Client: Which surface of the target does this binder cover?

Consultant: A helical face of a four helix bundle protein from the Parcubacteria group, where aromatic side chains lie among charged ones. All structures and outcomes here are computed rather than measured, with each effect reflecting how a prediction rates the interface.

Client: Here is the target: MELGDLEVYQLAREISRDVWVMYDRLDWHDKKITGDQWIRAIDSVGANLAEGFGRFHYLDKNKFNYNARGSLQEARHWTDILREHKKITDQECVMLISKLDKLNVKINNYISATRNQVK

And the starting minibinder, our first parent: DDGLTEPEQQMLYALSRAAKDLAARAAGASDSEIELHRRIVESLIRGMQRDLGADNPLTRAVERKFAQ

The predicted pose of the binder on its target:
Amino acid sequence: MELGDLEVYQLAREISRDVWVMYDRLDWHDKKITGDQWIRAIDSVGANLAEGFGRFHYLDKNKFNYNARGSLQEARHWTDILREHKKITDQECVMLISKLDKLNVKINNYISATRNQVK
Amino acid sequence: DDGLTEPEQQMLYALSRAAKDLAARAAGASDSEIELHRRIVESLIRGMQRDLGADNPLTRAVERKFAQ
């Protein structure tokens, strides 16, 4: 099984591509004030999933999977902030939150599956 | 001292720190971390060119800092 075959990673990459389009459209001030934190949180999800995938032991894997879940919550926070400040549309926010909530479910299932592999 | 306002100087300082952090992280940073920093900086420069103009002193100062 390759990293690119992992459904949770595929969704994280899809979300990253969506957010980069929105981030590139932000004016320079918004990129610096909020956007930088937003895009770093978004891409940290995939980065942590990739790191955990490469680890041998399930406890090590899940340390990174928990970090991915934490980064996802941070990304959700910044998404709400950008909507409140009218820097993304309500429609963009609803679509992104829907995908982030779906990703959260997939990460939780992945954490559980990883833990069960060692029985 | 390029005629920049105090907020513009603070921004240039912050971008300078980002560049130094990238250089320091290159010794131990993963390829994906380096690429993320590069992409953020490039997007910021493009945004500054678009929003402030290529002739704006802050845009030029940032371009000089990251062109080298």

What comes of changing binder arginine 17 to glutamine and aspartate 51 to glutamate?

Consultant: Predicted binding is about the same, so the parent stays. Position 17 makes no steady contact either way. Glu51 keeps the hydrogen bond to target Trp28's backbone, but also keeps a negative charge beside target Asp27.

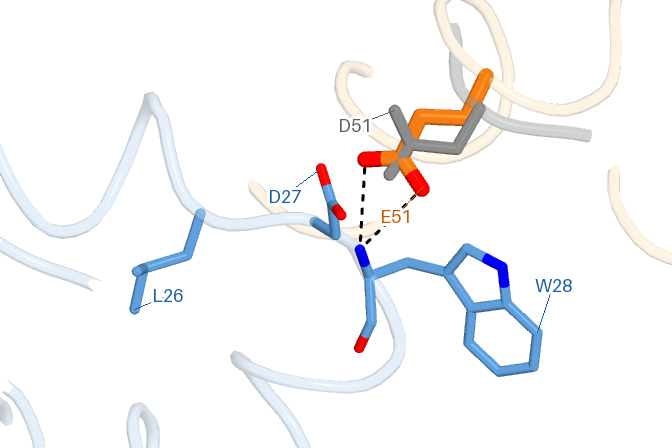
Aspartate 51 to glutamate near target Asp27 and Trp28, with the old side chain gray, the new orange and target residues blue. Dashes in these pictures mark polar contacts in a single prediction; some don't hold up in repeat predictions, and the text doesn't count them.

Client: Methionine 11 to arginine, histidine 37 to alanine and isoleucine 40 to glutamine?

Consultant: This variant is predicted to bind more weakly, with no reliable placement. It gives up nonpolar side chains against target Trp28, Trp20 and Ile39, plus histidine's hydrogen bond to target Arg40. Any of these could matter.

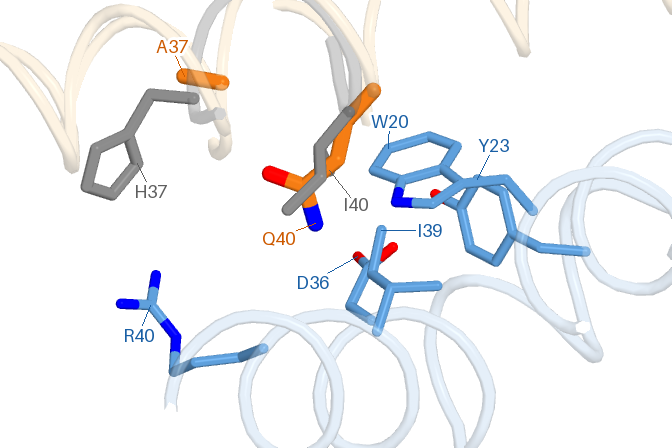
Isoleucine 40 to glutamine and histidine 37 to alanine near target Trp20 and Arg40.

Client: Arginine 39 to lysine, arginine 46 to histidine and glycine 47 to leucine?

Consultant: These second-helix edits are computed to be unfavorable, and the pose is uncertain. Histidine probably cannot replace Arg46's salt bridge to target Asp24, and leucine may crowd the spot where glycine grazes target Trp28 and Lys31.

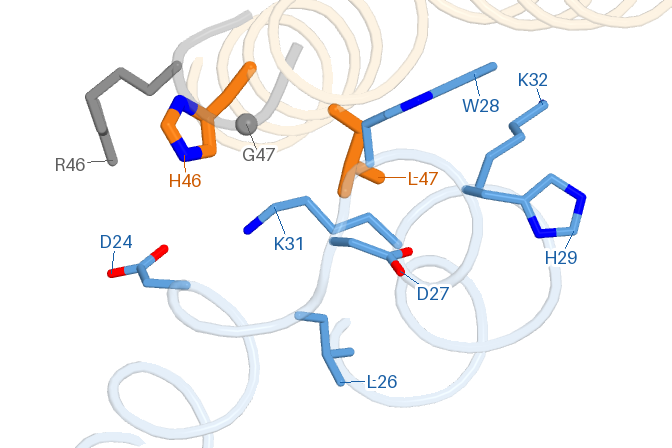
Glycine 47 to leucine and arginine 46 to histidine, overlaid on the parent's pose near target Asp24 and Trp28.

Client: Arginine 39 to leucine alone?

Consultant: It is computed to be neutral and is not kept. Both side chains rest against target Trp20, suggesting that this contact needs no charge.

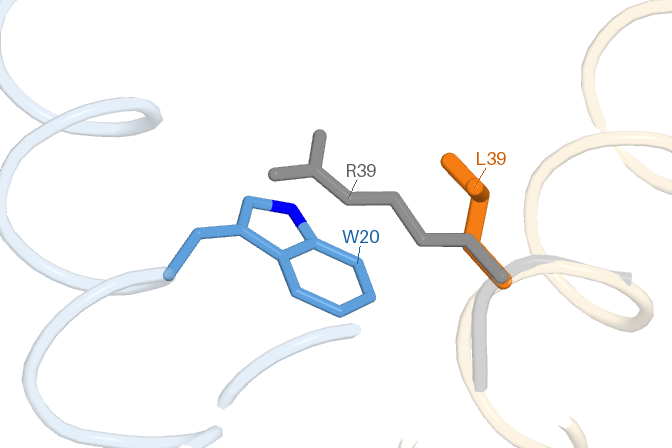
Arginine 39 to leucine beside target Trp20.

Client: Methionine 11 to arginine with histidine 37 to leucine?

Consultant: The variant is predicted to bind more weakly, without a dependable pose. In the parent, Met11 lies against target Trp28, and His37 gives target Arg40 a hydrogen-bond partner that leucine's side chain cannot supply.

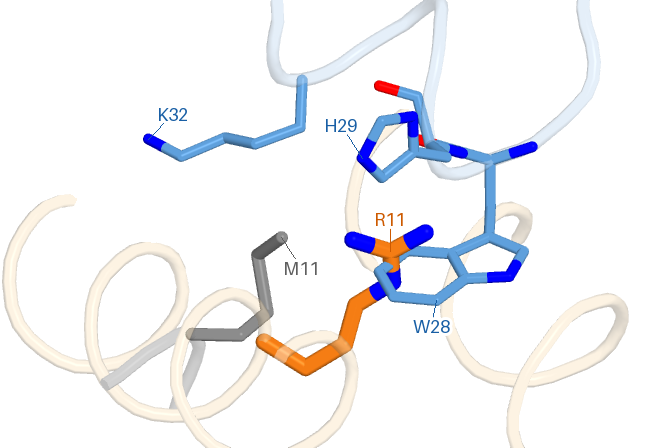
Methionine 11 to arginine, overlaid on the parent's pose near target Trp28.

Client: What about arginine 39 to phenylalanine?

Consultant: That edit is computed to be unfavorable, and placement becomes uncertain. Since leucine is tolerated beside target Trp20, the rigid ring's shape is a likelier cause than the lost charge.

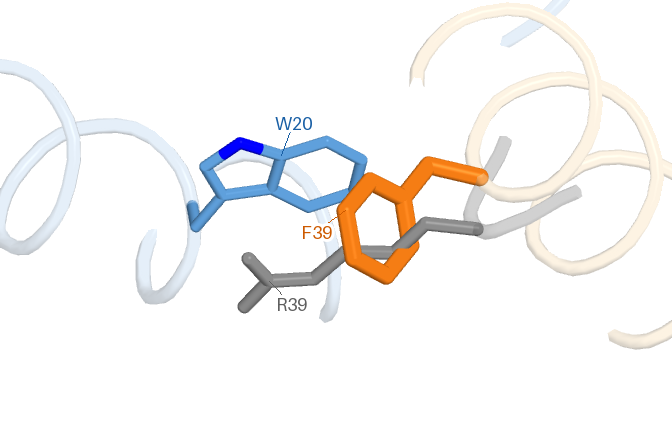
Arginine 39 to phenylalanine, overlaid on the parent's pose beside target Trp20.

Client: Arginine 39 to leucine with leucine 52 to threonine?

Consultant: This one is predicted to bind more weakly, its pose unresolved. Leucine 39 alone is neutral, so suspicion falls on threonine, smaller and more polar than the Leu52 that covers target Trp28.

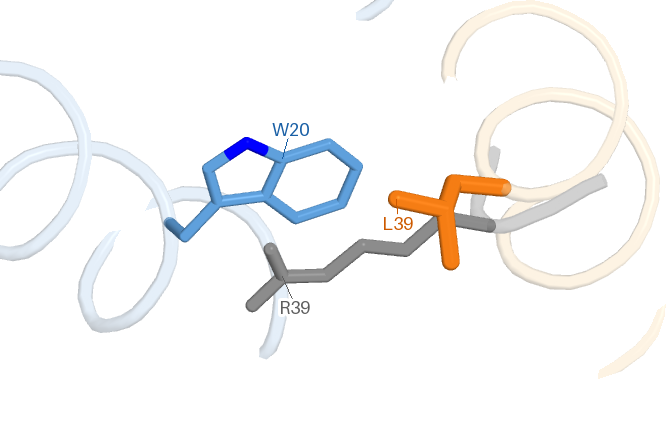
Arginine 39 to leucine, overlaid on the parent's pose beside target Trp20.

Client: Serine 43 to tyrosine and methionine 48 to leucine?

Consultant: Together they are computed to be unfavorable, leaving no trustworthy pose. Ser43 fits against target Tyr23 and hydrogen-bonds to target Asp24, where tyrosine may be too large. Branched leucine may also fit target Trp28 less well than flexible methionine.

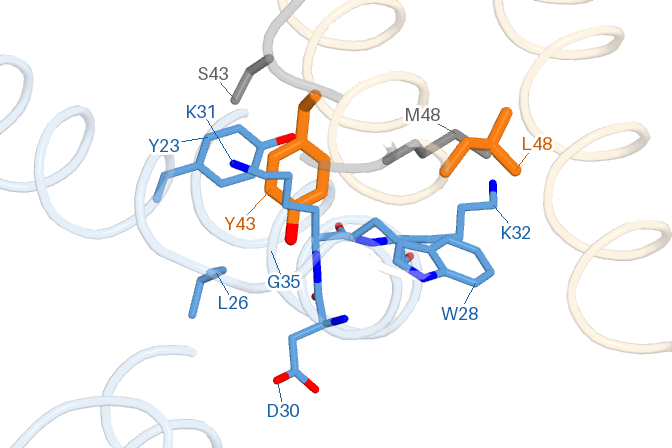
Serine 43 to tyrosine and methionine 48 to leucine, overlaid on the parent's pose near target Tyr23 and Trp28.

Client: Glycine 47 to valine and aspartate 51 to arginine?

Consultant: The variant is predicted to bind more weakly. Arginine should relieve repulsion from target Asp27, but either larger side chain might disturb packing around target Trp28. The pose is too uncertain to tell.

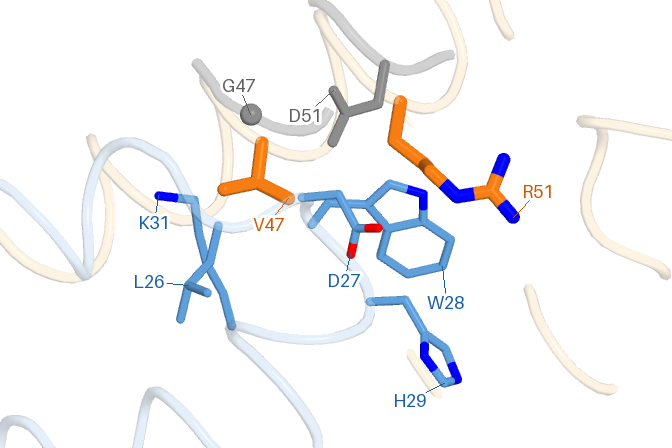
Aspartate 51 to arginine and glycine 47 to valine, overlaid on the parent's pose near target Asp27 and Trp28.

Client: Leucine 36 to phenylalanine, aspartate 51 to glutamine and arginine 60 to glutamine?

Consultant: Predicted binding is about level, though without a reliable pose, and the parent stays. Leu36 touches target Trp20 and Asp43, Asp51 adjoins target Asp27, and third-helix Arg60 has no steady contact. Opposing effects could be cancelling.

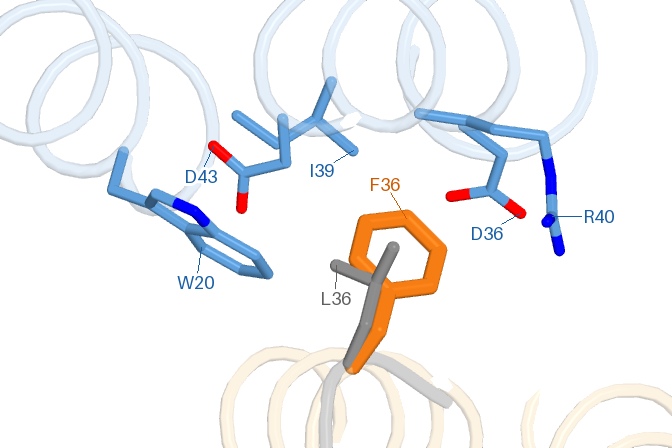
Leucine 36 to phenylalanine near target Trp20 and Asp43.

Client: Glutamate 6 to aspartate, tyrosine 13 to phenylalanine and alanine 14 to glutamate?

Consultant: This variant is predicted to bind more tightly and becomes the parent. These first-helix positions start without steady contacts, and Glu14 now forms a salt bridge with target Lys32. That plausibly helps, although no edit is isolated.

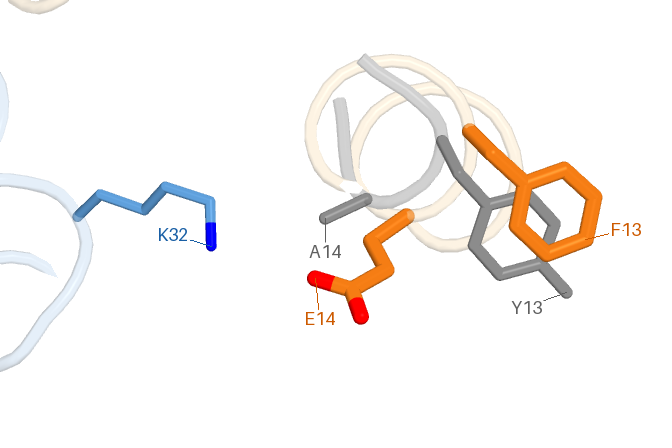
Alanine 14 to glutamate and tyrosine 13 to phenylalanine near target Lys32.

Client: Methionine 11 to arginine with aspartate 51 to glutamine?

Consultant: The pair is computed to be strongly unfavorable, with no settled pose. Met11 now touches target Trp28 and Lys32, so arginine might repel that lysine. Replacing Asp51 may also disturb its hydrogen bond to target Trp28's backbone.

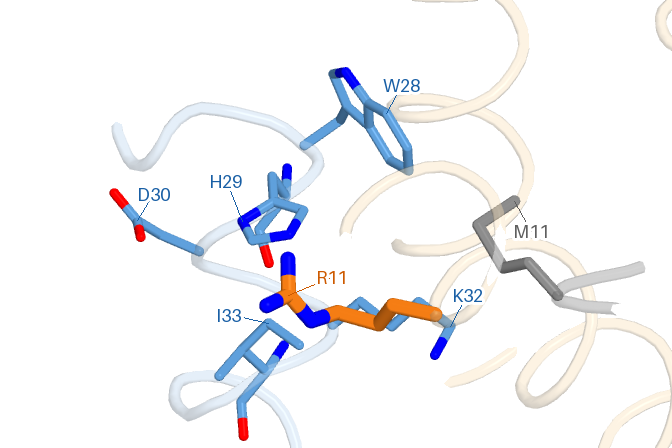
Methionine 11 to arginine, overlaid on the parent's pose near target Trp28 and Lys32.

Client: Alanine 18 to valine and aspartate 21 to tyrosine?

Consultant: The result is predicted to bind far more tightly, and both edits carry forward. Neither position steadily touches the target before or after, so their contacts don't explain it. The pose shifts: binder Gln9, Gln10 and Phe13 meet target Trp28, while binder Met11 loses its contacts.

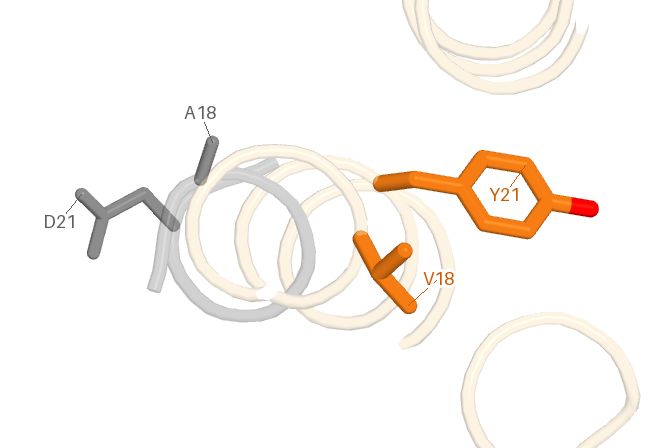
Alanine 18 to valine and aspartate 21 to tyrosine, with the old binder overlaid on the new pose.

Client: Glutamine 10 to phenylalanine and isoleucine 40 to arginine?

Consultant: They are computed to be strongly unfavorable. Position 10 still touches target Trp28, and position 40 target Ile39, but the new arginine sits near the target's own Arg40. Repulsion may contribute, despite new salt bridges elsewhere.

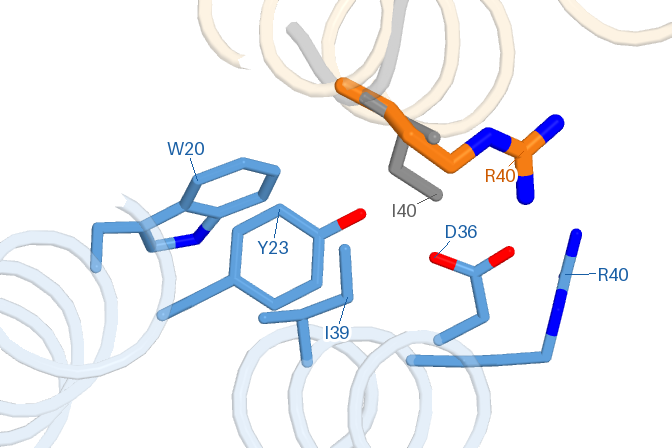
Isoleucine 40 to arginine near target Ile39 and Arg40.

Client: Phenylalanine 13 to threonine and isoleucine 40 to leucine?

Consultant: This variant is predicted to bind far more weakly. Threonine still reaches target Trp28 but loses target Lys32, while position 40 moves from target Ile39 to target Trp20 and Tyr23. Losing the broad aromatic ring is one plausible cause.

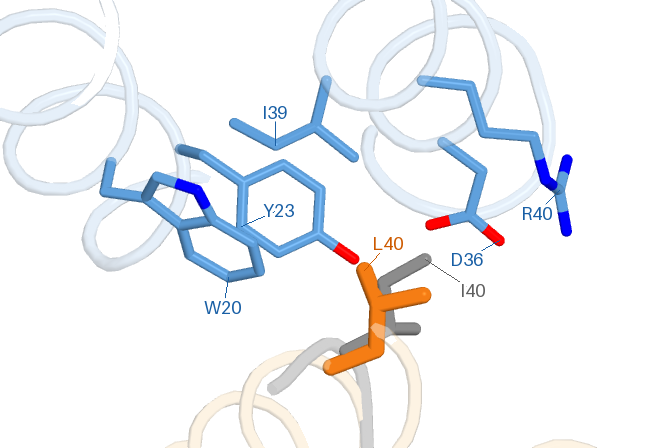
Isoleucine 40 to leucine near target Trp20, Tyr23 and Ile39.

Client: Leucine 36 to phenylalanine by itself?

Consultant: It is computed to be favorable and joins the parent. The ring keeps leucine's contacts with target Trp20 and Arg40 and adds target Ile39 and Asp43, apparently filling that patch better. Binder Glu33 also gains a salt bridge to target Arg40.

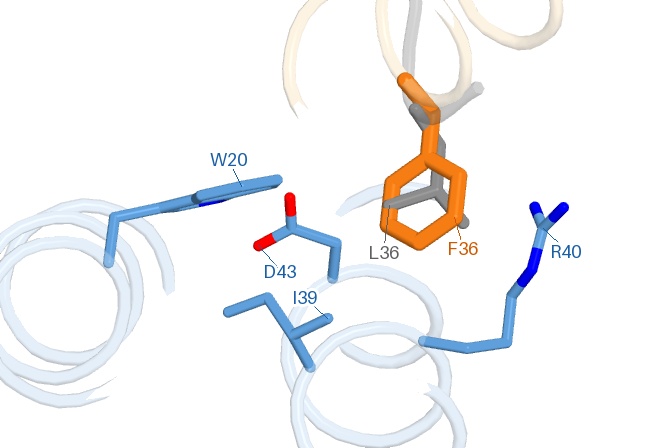
Leucine 36 to phenylalanine among target Trp20, Ile39, Arg40 and Asp43.

Client: Phenylalanine 36 to histidine with serine 43 to tyrosine?

Consultant: The variant is predicted to bind far more weakly and cannot be placed reliably. Histidine offers the target's Trp20 patch a smaller, more polar ring, and tyrosine probably disrupts serine's hydrogen bonds to target Asp24 and Lys31.

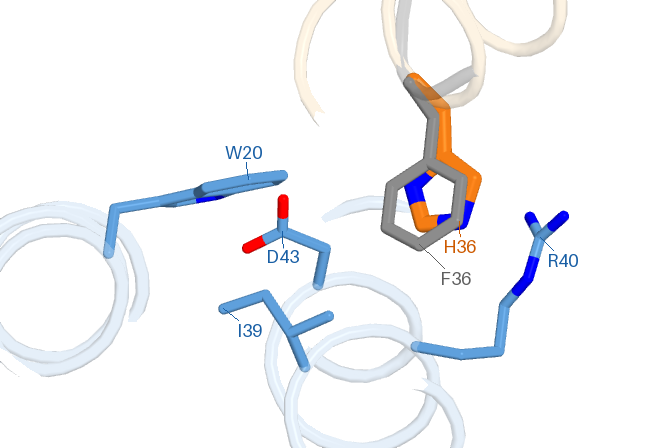
Phenylalanine 36 to histidine, overlaid on the parent's pose near target Trp20 and Ile39.

Client: Phenylalanine 36 to tryptophan with isoleucine 40 to arginine?

Consultant: The pair is computed to be neutral, so the parent stays. Tryptophan keeps the ring's contacts and adds a hydrogen bond to target Asp43, while arginine pairs with target Asp36. Target Arg40, however, faces a like charge and loses its bridge to binder Glu33, perhaps offsetting those gains.

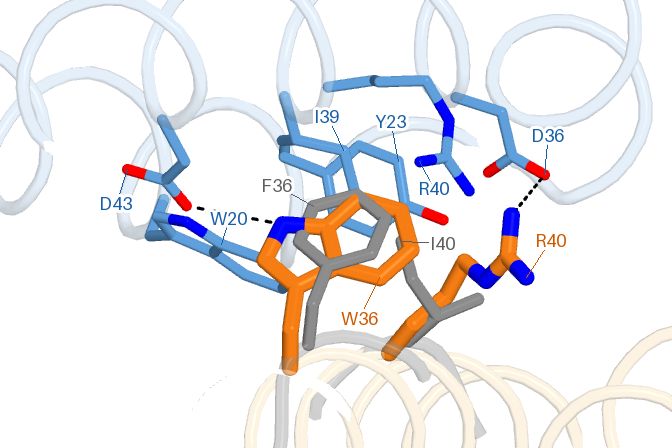
Phenylalanine 36 to tryptophan and isoleucine 40 to arginine near target Asp36, Arg40 and Asp43.

Client: Aspartate 6 to glutamate, glutamine 9 to glycine and arginine 39 to threonine?

Consultant: This variant is predicted to bind far more weakly. Glu6 gains hydrogen bonds to target Trp28 and His29, and Thr39 still meets target Trp20, but Gly9 scarcely reaches target Trp28. Glycine may also loosen the helix, though its effect is not isolated.

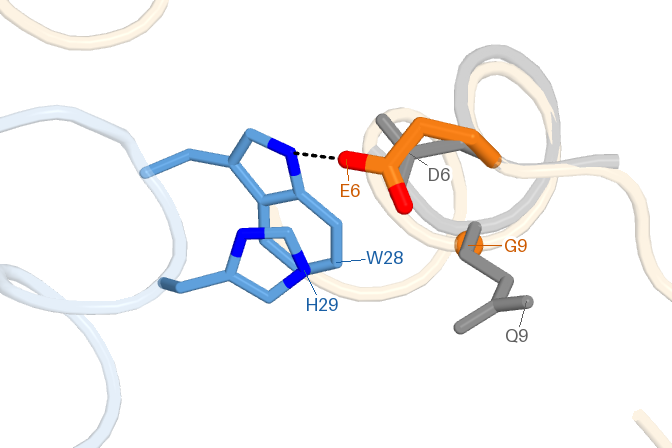
Aspartate 6 to glutamate and glutamine 9 to glycine near target Trp28 and His29.

Client: Which design comes out best overall?

Consultant: The current parent, carrying Asp6, Phe13, Glu14, Val18, Tyr21 and Phe36, is predicted to bind far more tightly than the start, with a confidently modelled interface: DDGLTDPEQQMLFELSRVAKYLAARAAGASDSEIEFHRRIVESLIRGMQRDLGADNPLTRAVERKFAQ

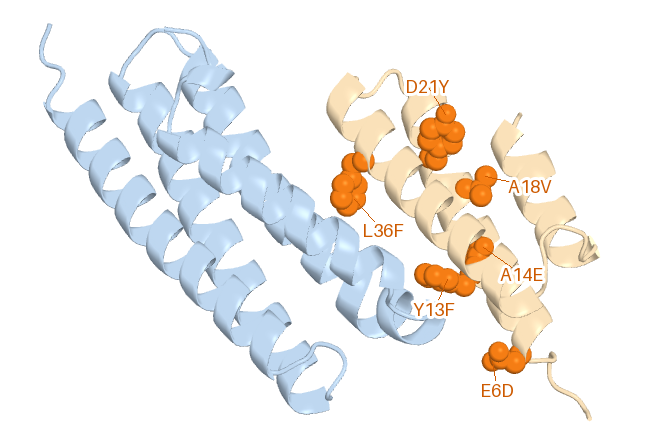
The final complex, with the target pale blue, the binder pale orange and changed side chains as orange spheres.

Client: So what does this target want from a binder?

Consultant: The predictions favor covering both interface tryptophans. Binder Gln9, Gln10 and aromatic Phe13 lie against target Trp28. Target Trp20 takes a large aromatic at binder position 36, nonpolar Ile40 and the long chain of Arg39, where leucine is tolerated in the starting design.

Between these patches, they favor small, hydrogen-bonding binder Ser43 and Leu44 against target Lys31. Charges pair up around them: binder Arg46 and Arg50 with target Asp24, binder Arg17 with target Asp36, and binder Glu33 with target Arg40. Binder Val18 and Tyr21 are worth keeping together despite lacking steady contacts.

On the binder, the predictions disfavor phenylalanine at 39. More tentatively, because those edits come in groups, they disfavor bulk at 43 or 47, arginine at 11, and smaller side chains at 9, 13 or 52.